# Refining a helical minibinder against a YbaB/EbfC family protein

The starting design is an 87-residue minibinder that lays its second helix along the helices of a YbaB/EbfC DNA-binding family protein from Micromonosporaceae. All structures and effects here come from a prediction model, and real binding may differ.

Target sequence, possibly a single domain: MTSAWEARIEQGMAEVRRYQEDLARMQRSLLERNASVTTADRAITVVVGAQGDVQDIEFHGAAYRSMAGPDLAKAILGAYRQAREKMAAETDQVVRSFVERGTGIRDTMVGDNPLEELLGPIRRAARAAGGLDADPRGRN

Starting design: DLLRELRRLKRQLDFHIRRYRREIRRAERRIRRARRRARRRRRRRRSRRRFRRLRLALERHVLDIQYGYIRFLRFIVSEAEDYLEHQ

This is the structural model for those sequences.
Amino acid sequence: MTSAWEARIEQGMAEVRRYQEDLARMQRSLLERNASVTTADRAITVVVGAQGDVQDIEFHGAAYRSMAGPDLAKAILGAYRQAREKMAAETDQVVRSFVERGTGIRDTMVGDNPLEELLGPIRRAARAAGGLDADPRGRN
Amino acid sequence: DLLRELRRLKRQLDFHIRRYRREIRRAERRIRRARRRARRRRRRRRSRRRFRRLRLALERHVLDIQYGYIRFLRFIVSEAEDYLEHQ
Repeated sequence: MTSAWEARIEQGMAEVRRYQEDLARMQRSLLERNASVTTADRAITVVVGAQGDVQDIEFHGAAYRSMAGPDLAKAILGAYRQAREKMAAETDQVVRSFVERGTGIRDTMVGDNPLEELLGPIRRAARAAGGLDADPRGRN
Repeated sequence: DLLRELRRLKRQLDFHIRRYRREIRRAERRIRRARRRARRRRRRRRSRRRFRRLRLALERHVLDIQYGYIRFLRFIVSEAEDYLEHQ
């Protein structure tokens, strides 16, 4: 039989266990995300994944044909850097939300008067048993 | 018997504390190794190494939350035991 005290501990353990499962889910979600940037002249789009990898470079229309090679390279590299920054910002937001949830787990379990909330059941149990003095059978 | 239950629970929590302490030490070693490899800067694998370091940091964070909570419960159980023993 599980005591009320054991049930409360088990509830807390289940909560932190669930948080570990949520980490795996969040990491999979991040790997599926990408970010794209289109240049100001709308001629080029670069797509970047969560690991900073280039996933696609798209050319729109024929504008790229009139660009000198160095200018084309500069445009692609510029869009790539912006796409990486965009992906990093999205990753930071997801990670921050996850970390904040972990802090909330601790705050939820502790509450406004954490020692009183956790010791209350113990004090009640001690009062119920307090009418029995020095019982030698209480040894471990 | 409440005192017996608290002592059993304390032993259970001590087992988990030792387990998480070992896992945290293991995670710290992985993070230090990942930092040394990143400093050597293999260009071709730079982005994957950054993502791996993020994963390791998040795993450590989860362990810190779990360890902190278990330590708090252990403290409360110890206080309850002391209270009952000094009645």

Along that helix, binder Phe51 meets target Leu31 and Gln51, Leu58 and Val62 flank target Leu23, and Ile76 reaches target Trp5. The binder's first helix also touches Trp5, through Leu6 and Leu9. Each candidate alters the best design so far, called the template, and every changed residue belongs to the binder.

## The second helix near target Leu23 and Val95

With Ser47→Val and Leu58→Ala, the binder's predicted hold on the target loosens. In the template, Ser47 rests against target Gly52, and Leu58 against target Leu23 and Val95. The candidate cannot be placed reliably. Alanine is probably too short to cover that hydrophobic pair, though either change could be responsible.

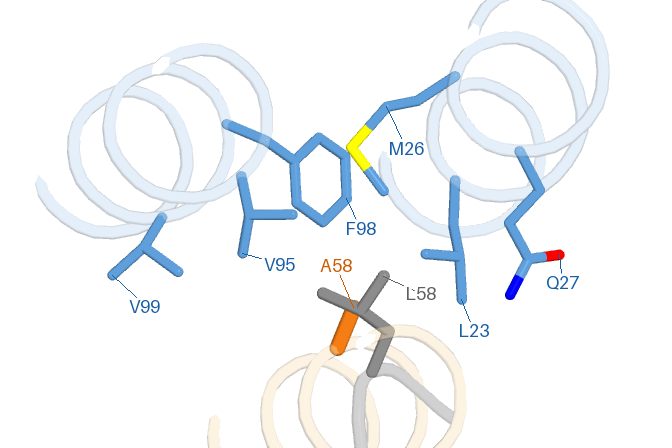
Leu58→Ala near target Leu23, Val95 and Phe98, with the old side chain gray, the new one orange and target residues blue. In every panel, a dashed line is a polar contact in that particular model; some don't hold up in repeat predictions, and the text doesn't count them.

With Val62→Leu, the binder may well bind less avidly, the model predicts. Val62 nestles among target Tyr19, Gln20, Leu23 and Phe98, whereas the leucine version has no dependable pose. Both side chains are hydrophobic, which suggests that this site is selective about size and shape.

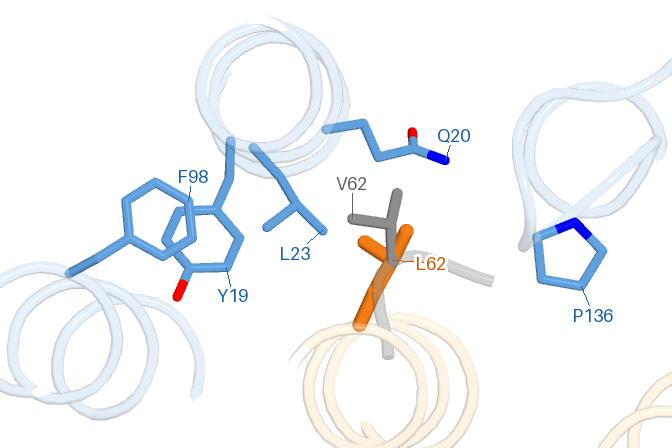
Val62→Leu among target Tyr19, Gln20, Leu23 and Phe98.

For Leu58→Ala with His61→Glu, predicted affinity falls below the template's. His61 hydrogen-bonds to target Tyr19 and lies against that ring and target Val99. Trimming Leu58 while putting a charge beside these largely nonpolar groups could disturb the patch twice over, but the new arrangement is too uncertain to tell.

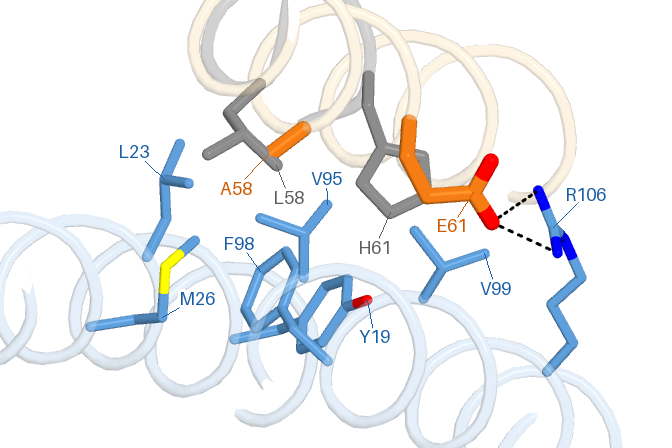
Leu58→Ala and His61→Glu near target Tyr19, Leu23, Val95 and Val99.

If Leu54→Ala is tested, it should come out behind the template. Leu54 only grazes target Thr91 and Val95, yet the model loses confidence in the complex without it. Such light contact does not readily explain the result.

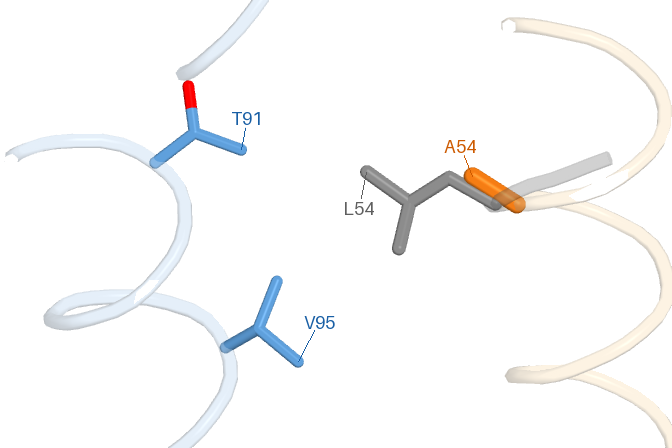
Leu54→Ala beside target Thr91 and Val95.

## Around target Trp5, Met13 and Arg106

With Leu9→Val and Glu59→Asp, the computed grip weakens. Leu9, in the first helix, leans on target Trp5, while Glu59 brushes target Leu23. Both replacements are shorter, and valine and aspartate also favor helices less. Lost reach or a less stable helix might explain why no clear binding mode emerges.

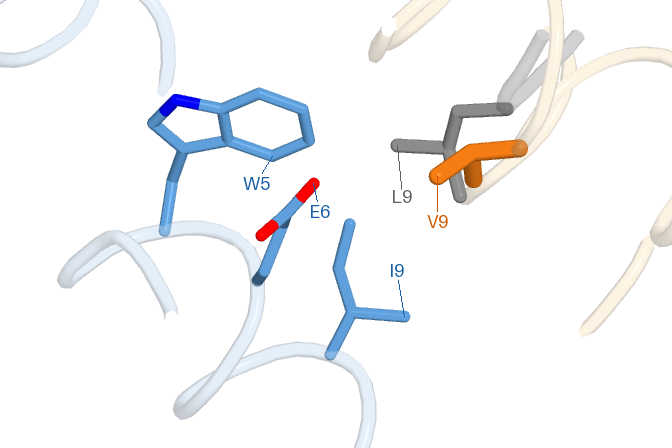
Leu9→Val near target Trp5, Glu6 and Ile9.

Leu2→Phe with Glu59→Asp is expected to make the binder less avid. Leu2, near the binder's N-terminus, only skims target Ile122 and Ala125, and the candidate's placement is doubtful. Asp59 is shared with the previous candidate, which makes it a suspect, but it is never tried alone.

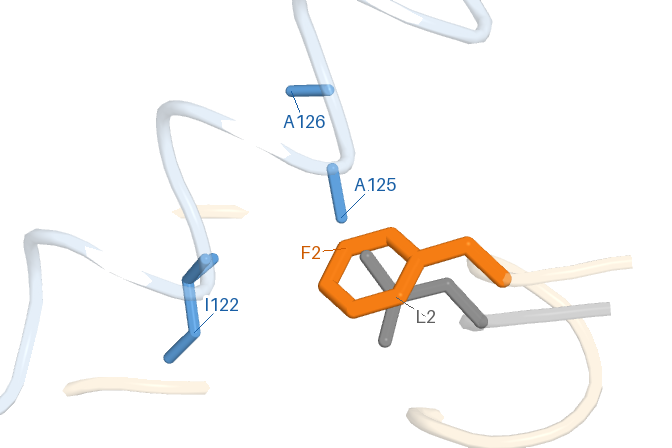
Leu2→Phe near target Ile122, Ala125 and Ala126, with the candidate overlaid on the template's pose.

For Ile70→Ala, modelled affinity stays about level. Ile70 touches target Met13, while alanine finds no consistent partner. Binder Leu73 now meets Met13, so a neighbor seems able to cover that hydrophobic side chain. With no clear gain, the template keeps Ile70.

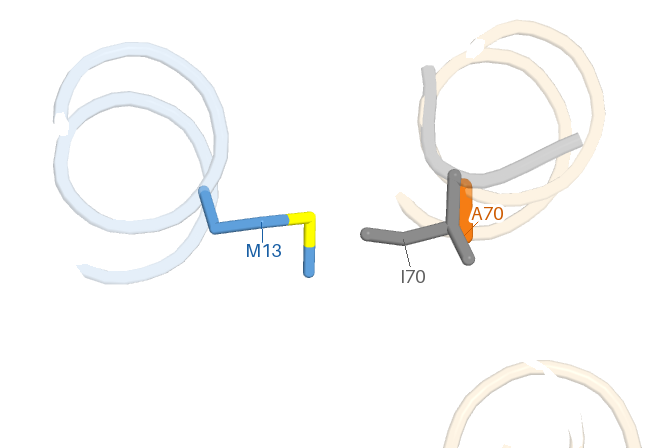
Ile70→Ala beside target Met13.

If Leu6→Val and Ile65→Asp are tested together, they should finish far behind the template. Leu6 contacts target Trp5, and Ile65 lies over target Gly102, where the lack of a side chain lets helices approach closely. No credible pose remains. Burying a carboxylate there would probably be costly, although shortening Leu6 may contribute.

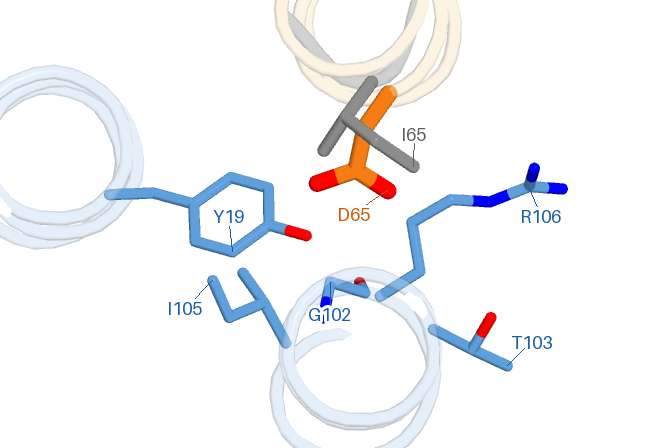
Ile65→Asp near target Tyr19, Gly102, Ile105 and Arg106, with the candidate overlaid on the template's pose.

With Gly68→Asp, the predicted hold tightens. Gly68 has no lasting contact with the target, but aspartate forms a salt bridge with target Arg106. Nearby, binder Ile65 gains target Ile105, while binder Phe72 loses target Val110. The likely lesson is that an acid helps where it has a basic partner within reach. This candidate becomes the template.

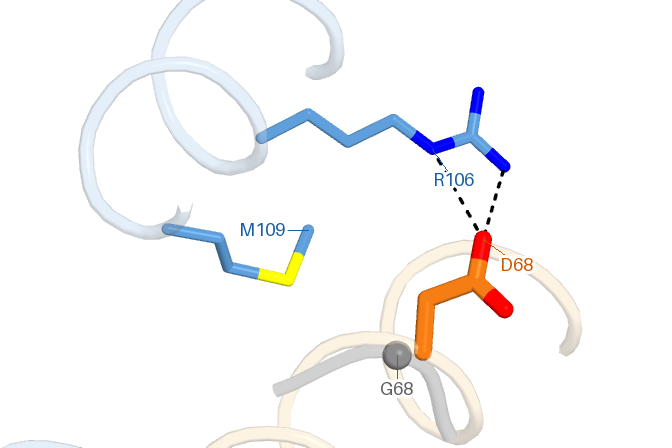
Gly68→Asp near target Arg106 and Met109.

## From target Gln51 to Ile122

With Arg48→Ala and His61→Glu, the binder is predicted to bind far less avidly. Arg48 makes only glancing contact with target Gln51, whereas His61 has its hydrogen bond and packing at target Tyr19 and Val99. The model cannot settle on a complex. Both candidates carrying Glu61 lose ground, which points toward the glutamate without isolating it.

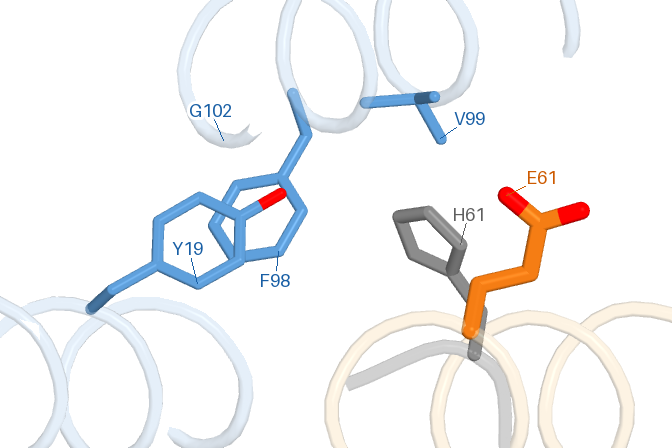
His61→Glu near target Tyr19, Phe98 and Val99.

For Ser47→Gly, predicted affinity is essentially retained. In this template Ser47 hydrogen-bonds to target Arg84, while glycine merely brushes target Gln51. The backbone of binder Arg48 now bonds to that of Gln51, and binder Phe51 and Tyr69 pick up target Leu30 and Met13, respectively. These gains may offset the lost bond. The template keeps Ser47.

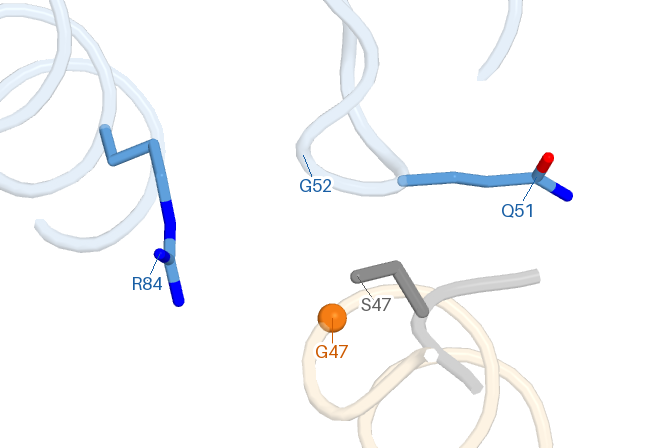
Ser47→Gly near target Gln51, Gly52 and Arg84.

If Ile76→Leu and Ala80→Trp are tested, they should trail the template. Ile76 spans target Trp5, Leu115 and Leu118, but leucine keeps only Trp5. Position 80 trades target Ile122 for Trp5, and binder Ile65 loses target Tyr19. The large indole, leucine's different branching or both may unsettle this end of the helix.

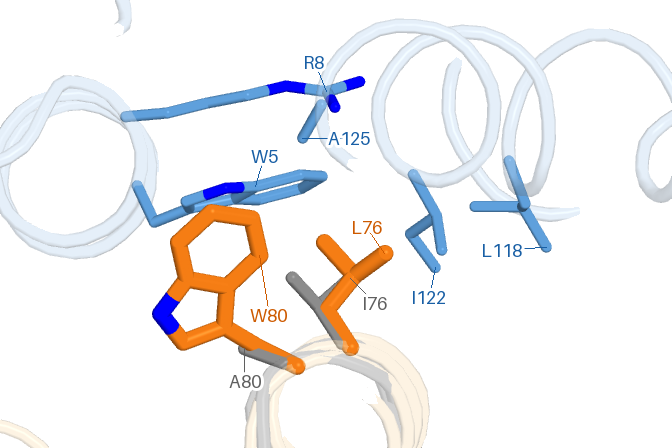
Ile76→Leu and Ala80→Trp near target Trp5, Leu118 and Ile122, with the template overlaid on the candidate's pose.

With Phe51→Ile and Asp68→Ala, the modelled hold slackens. Phe51 sits against target Leu31 and Gln51, whereas isoleucine only grazes target Leu31, Ala50 and Thr91. Ala68 still touches target Arg106 but cannot pair with its charge, and binder Ile65 loses target Ile105. New contacts, including a salt bridge from binder Arg50 to target Asp92, apparently do not compensate.

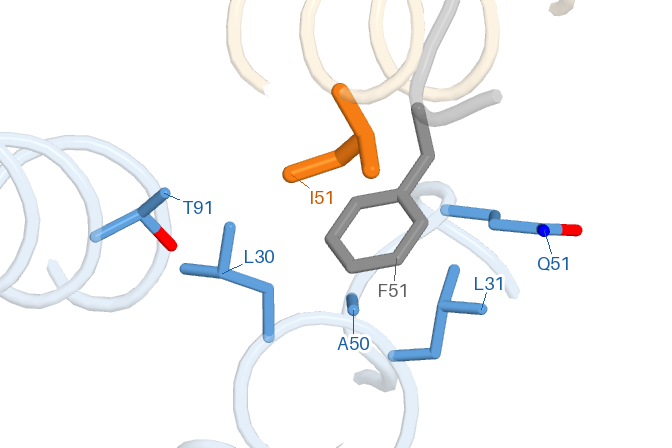
Phe51→Ile near target Leu31, Ala50, Gln51 and Thr91.

With Leu13→Ile and Leu84→Gly, the binder may well bind much less avidly, according to the prediction. Leu13 is at the fringe of target Met13, while Leu84 covers target Ile122 and Ala126. The candidate has no trustworthy pose. Glycine removes a hydrophobic side chain and tends to fray helices, making it the likelier cause, though the pairing leaves this open.

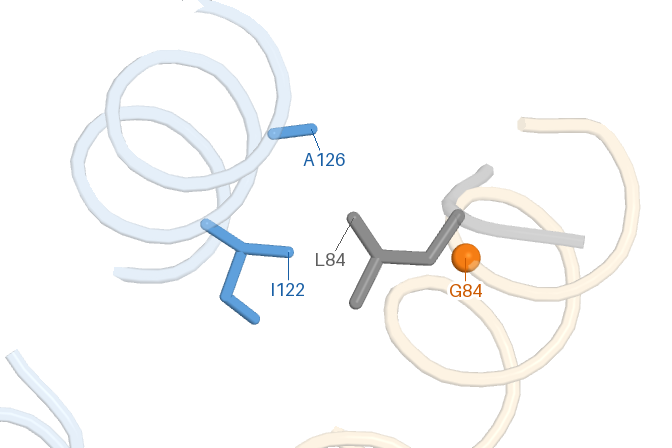
Leu84→Gly beside target Ile122 and Ala126.

## Along target Met13, Val16 and Met109

For His16→Asn with Phe72→Tyr, computed affinity improves. Asn16 settles against target Met13, which histidine hardly reaches. Tyr72 keeps phenylalanine's contact with target Met109 but gives up target Pro114. Elsewhere, binder Leu13, Leu58 and Leu73 gain target Ile9, Met26 and Gly12, respectively. This suggests closer seating overall, with neither change separately creditable. Both enter the template.

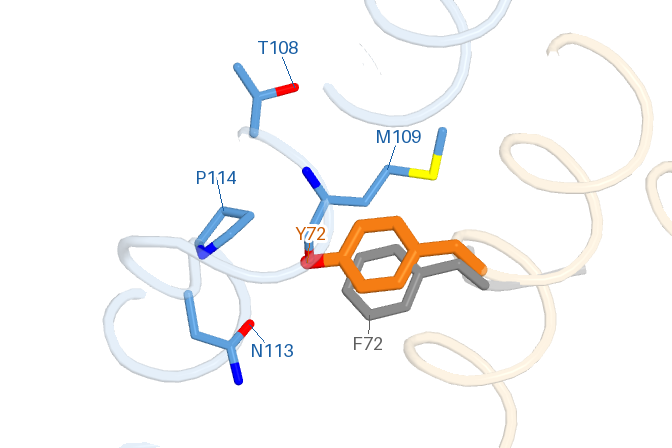
Phe72→Tyr near target Met109, Asn113 and Pro114.

If Ile65→Val and Gln66→Val are tested, they should come out ahead of the template. Val65 retains isoleucine's contacts with target Tyr19, Gly102, Ile105 and Arg106. Val66 stays against target Val16, giving up glutamine's hydrogen bond to its backbone. Binder Tyr20 gains packing and a hydrogen bond with target Gln20, and binder Leu13 reaches target Met13, although binder His61 loses its packing on Tyr19. Smaller nonpolar side chains may let the first helix draw closer. Both valines are carried forward.

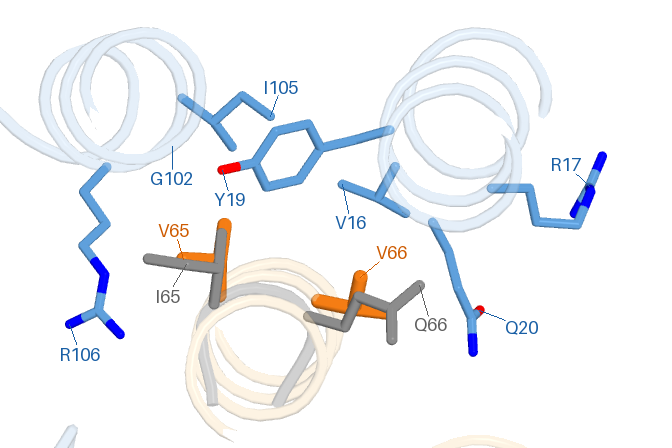
Ile65→Val and Gln66→Val near target Val16, Tyr19, Gly102 and Ile105.

With Leu73→Met and Ile76→Leu, the hold is expected to loosen. Leu73 covers target Ile9, Gly12 and Met13, but methionine keeps only Ile9. Leu76 retains target Leu115 and exchanges target Trp5 and Leu119 for Leu118. The first helix also loses contacts with Trp5 and Met13. Binder Tyr72 gains a hydrogen bond to the backbone of target Met109, and binder His61 regains target Tyr19, but the thinner hydrophobic packing seems to matter more.

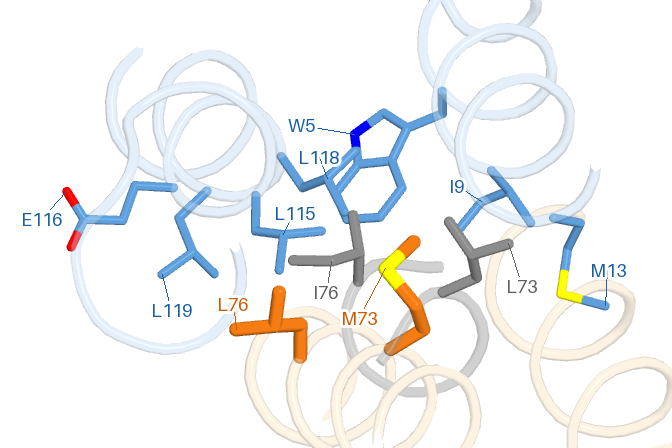
Leu73→Met and Ile76→Leu near target Trp5, Ile9, Met13 and Leu115.

## The interface as a whole

The best design carries His16→Asn, Ile65→Val, Gln66→Val, Gly68→Asp and Phe72→Tyr. It is predicted to be far better than the start, and its interface is modelled with confidence. In that model, the hydroxyl-bearing Tyr72 also hydrogen-bonds to target Asn113 and Glu116.

Final design: DLLRELRRLKRQLDFNIRRYRREIRRAERRIRRARRRARRRRRRRRSRRRFRRLRLALERHVLDVVYDYIRYLRFIVSEAEDYLEHQ

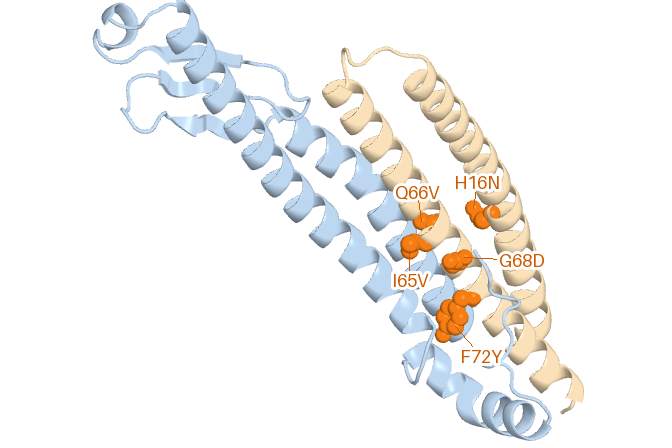
The whole final complex, with the target pale blue, the binder pale orange and side chains that differ from the start as orange spheres.

The predictions favor a long, closely fitted hydrophobic face with an acid at binder position 68, opposite target Arg106. Single changes support that aspartate, valine over leucine at 62 and leucine over alanine at 54. They also suggest that binder positions 47 and 70 tolerate smaller residues.

Paired changes give less certain guidance. They favor binder Phe51 against target Leu31, Leu58 against target Leu23 and Val95, and His61 beside target Val99. Further along, they favor compact valines at 65 and 66, Tyr72 by target Met109, and Asn16 by target Met13. Binder Leu6, Leu9, Leu73 and Ile76 suit the hydrophobic surface around target Trp5 and Ile9, and Leu84 appears worth keeping.

The predictions argue against acids at binder positions 61 and 65, tryptophan at 80 and glycine at 84, though each appears only alongside another change. They also caution against assuming that similar hydrophobic residues are interchangeable, because on this target shape seems to matter along with chemistry.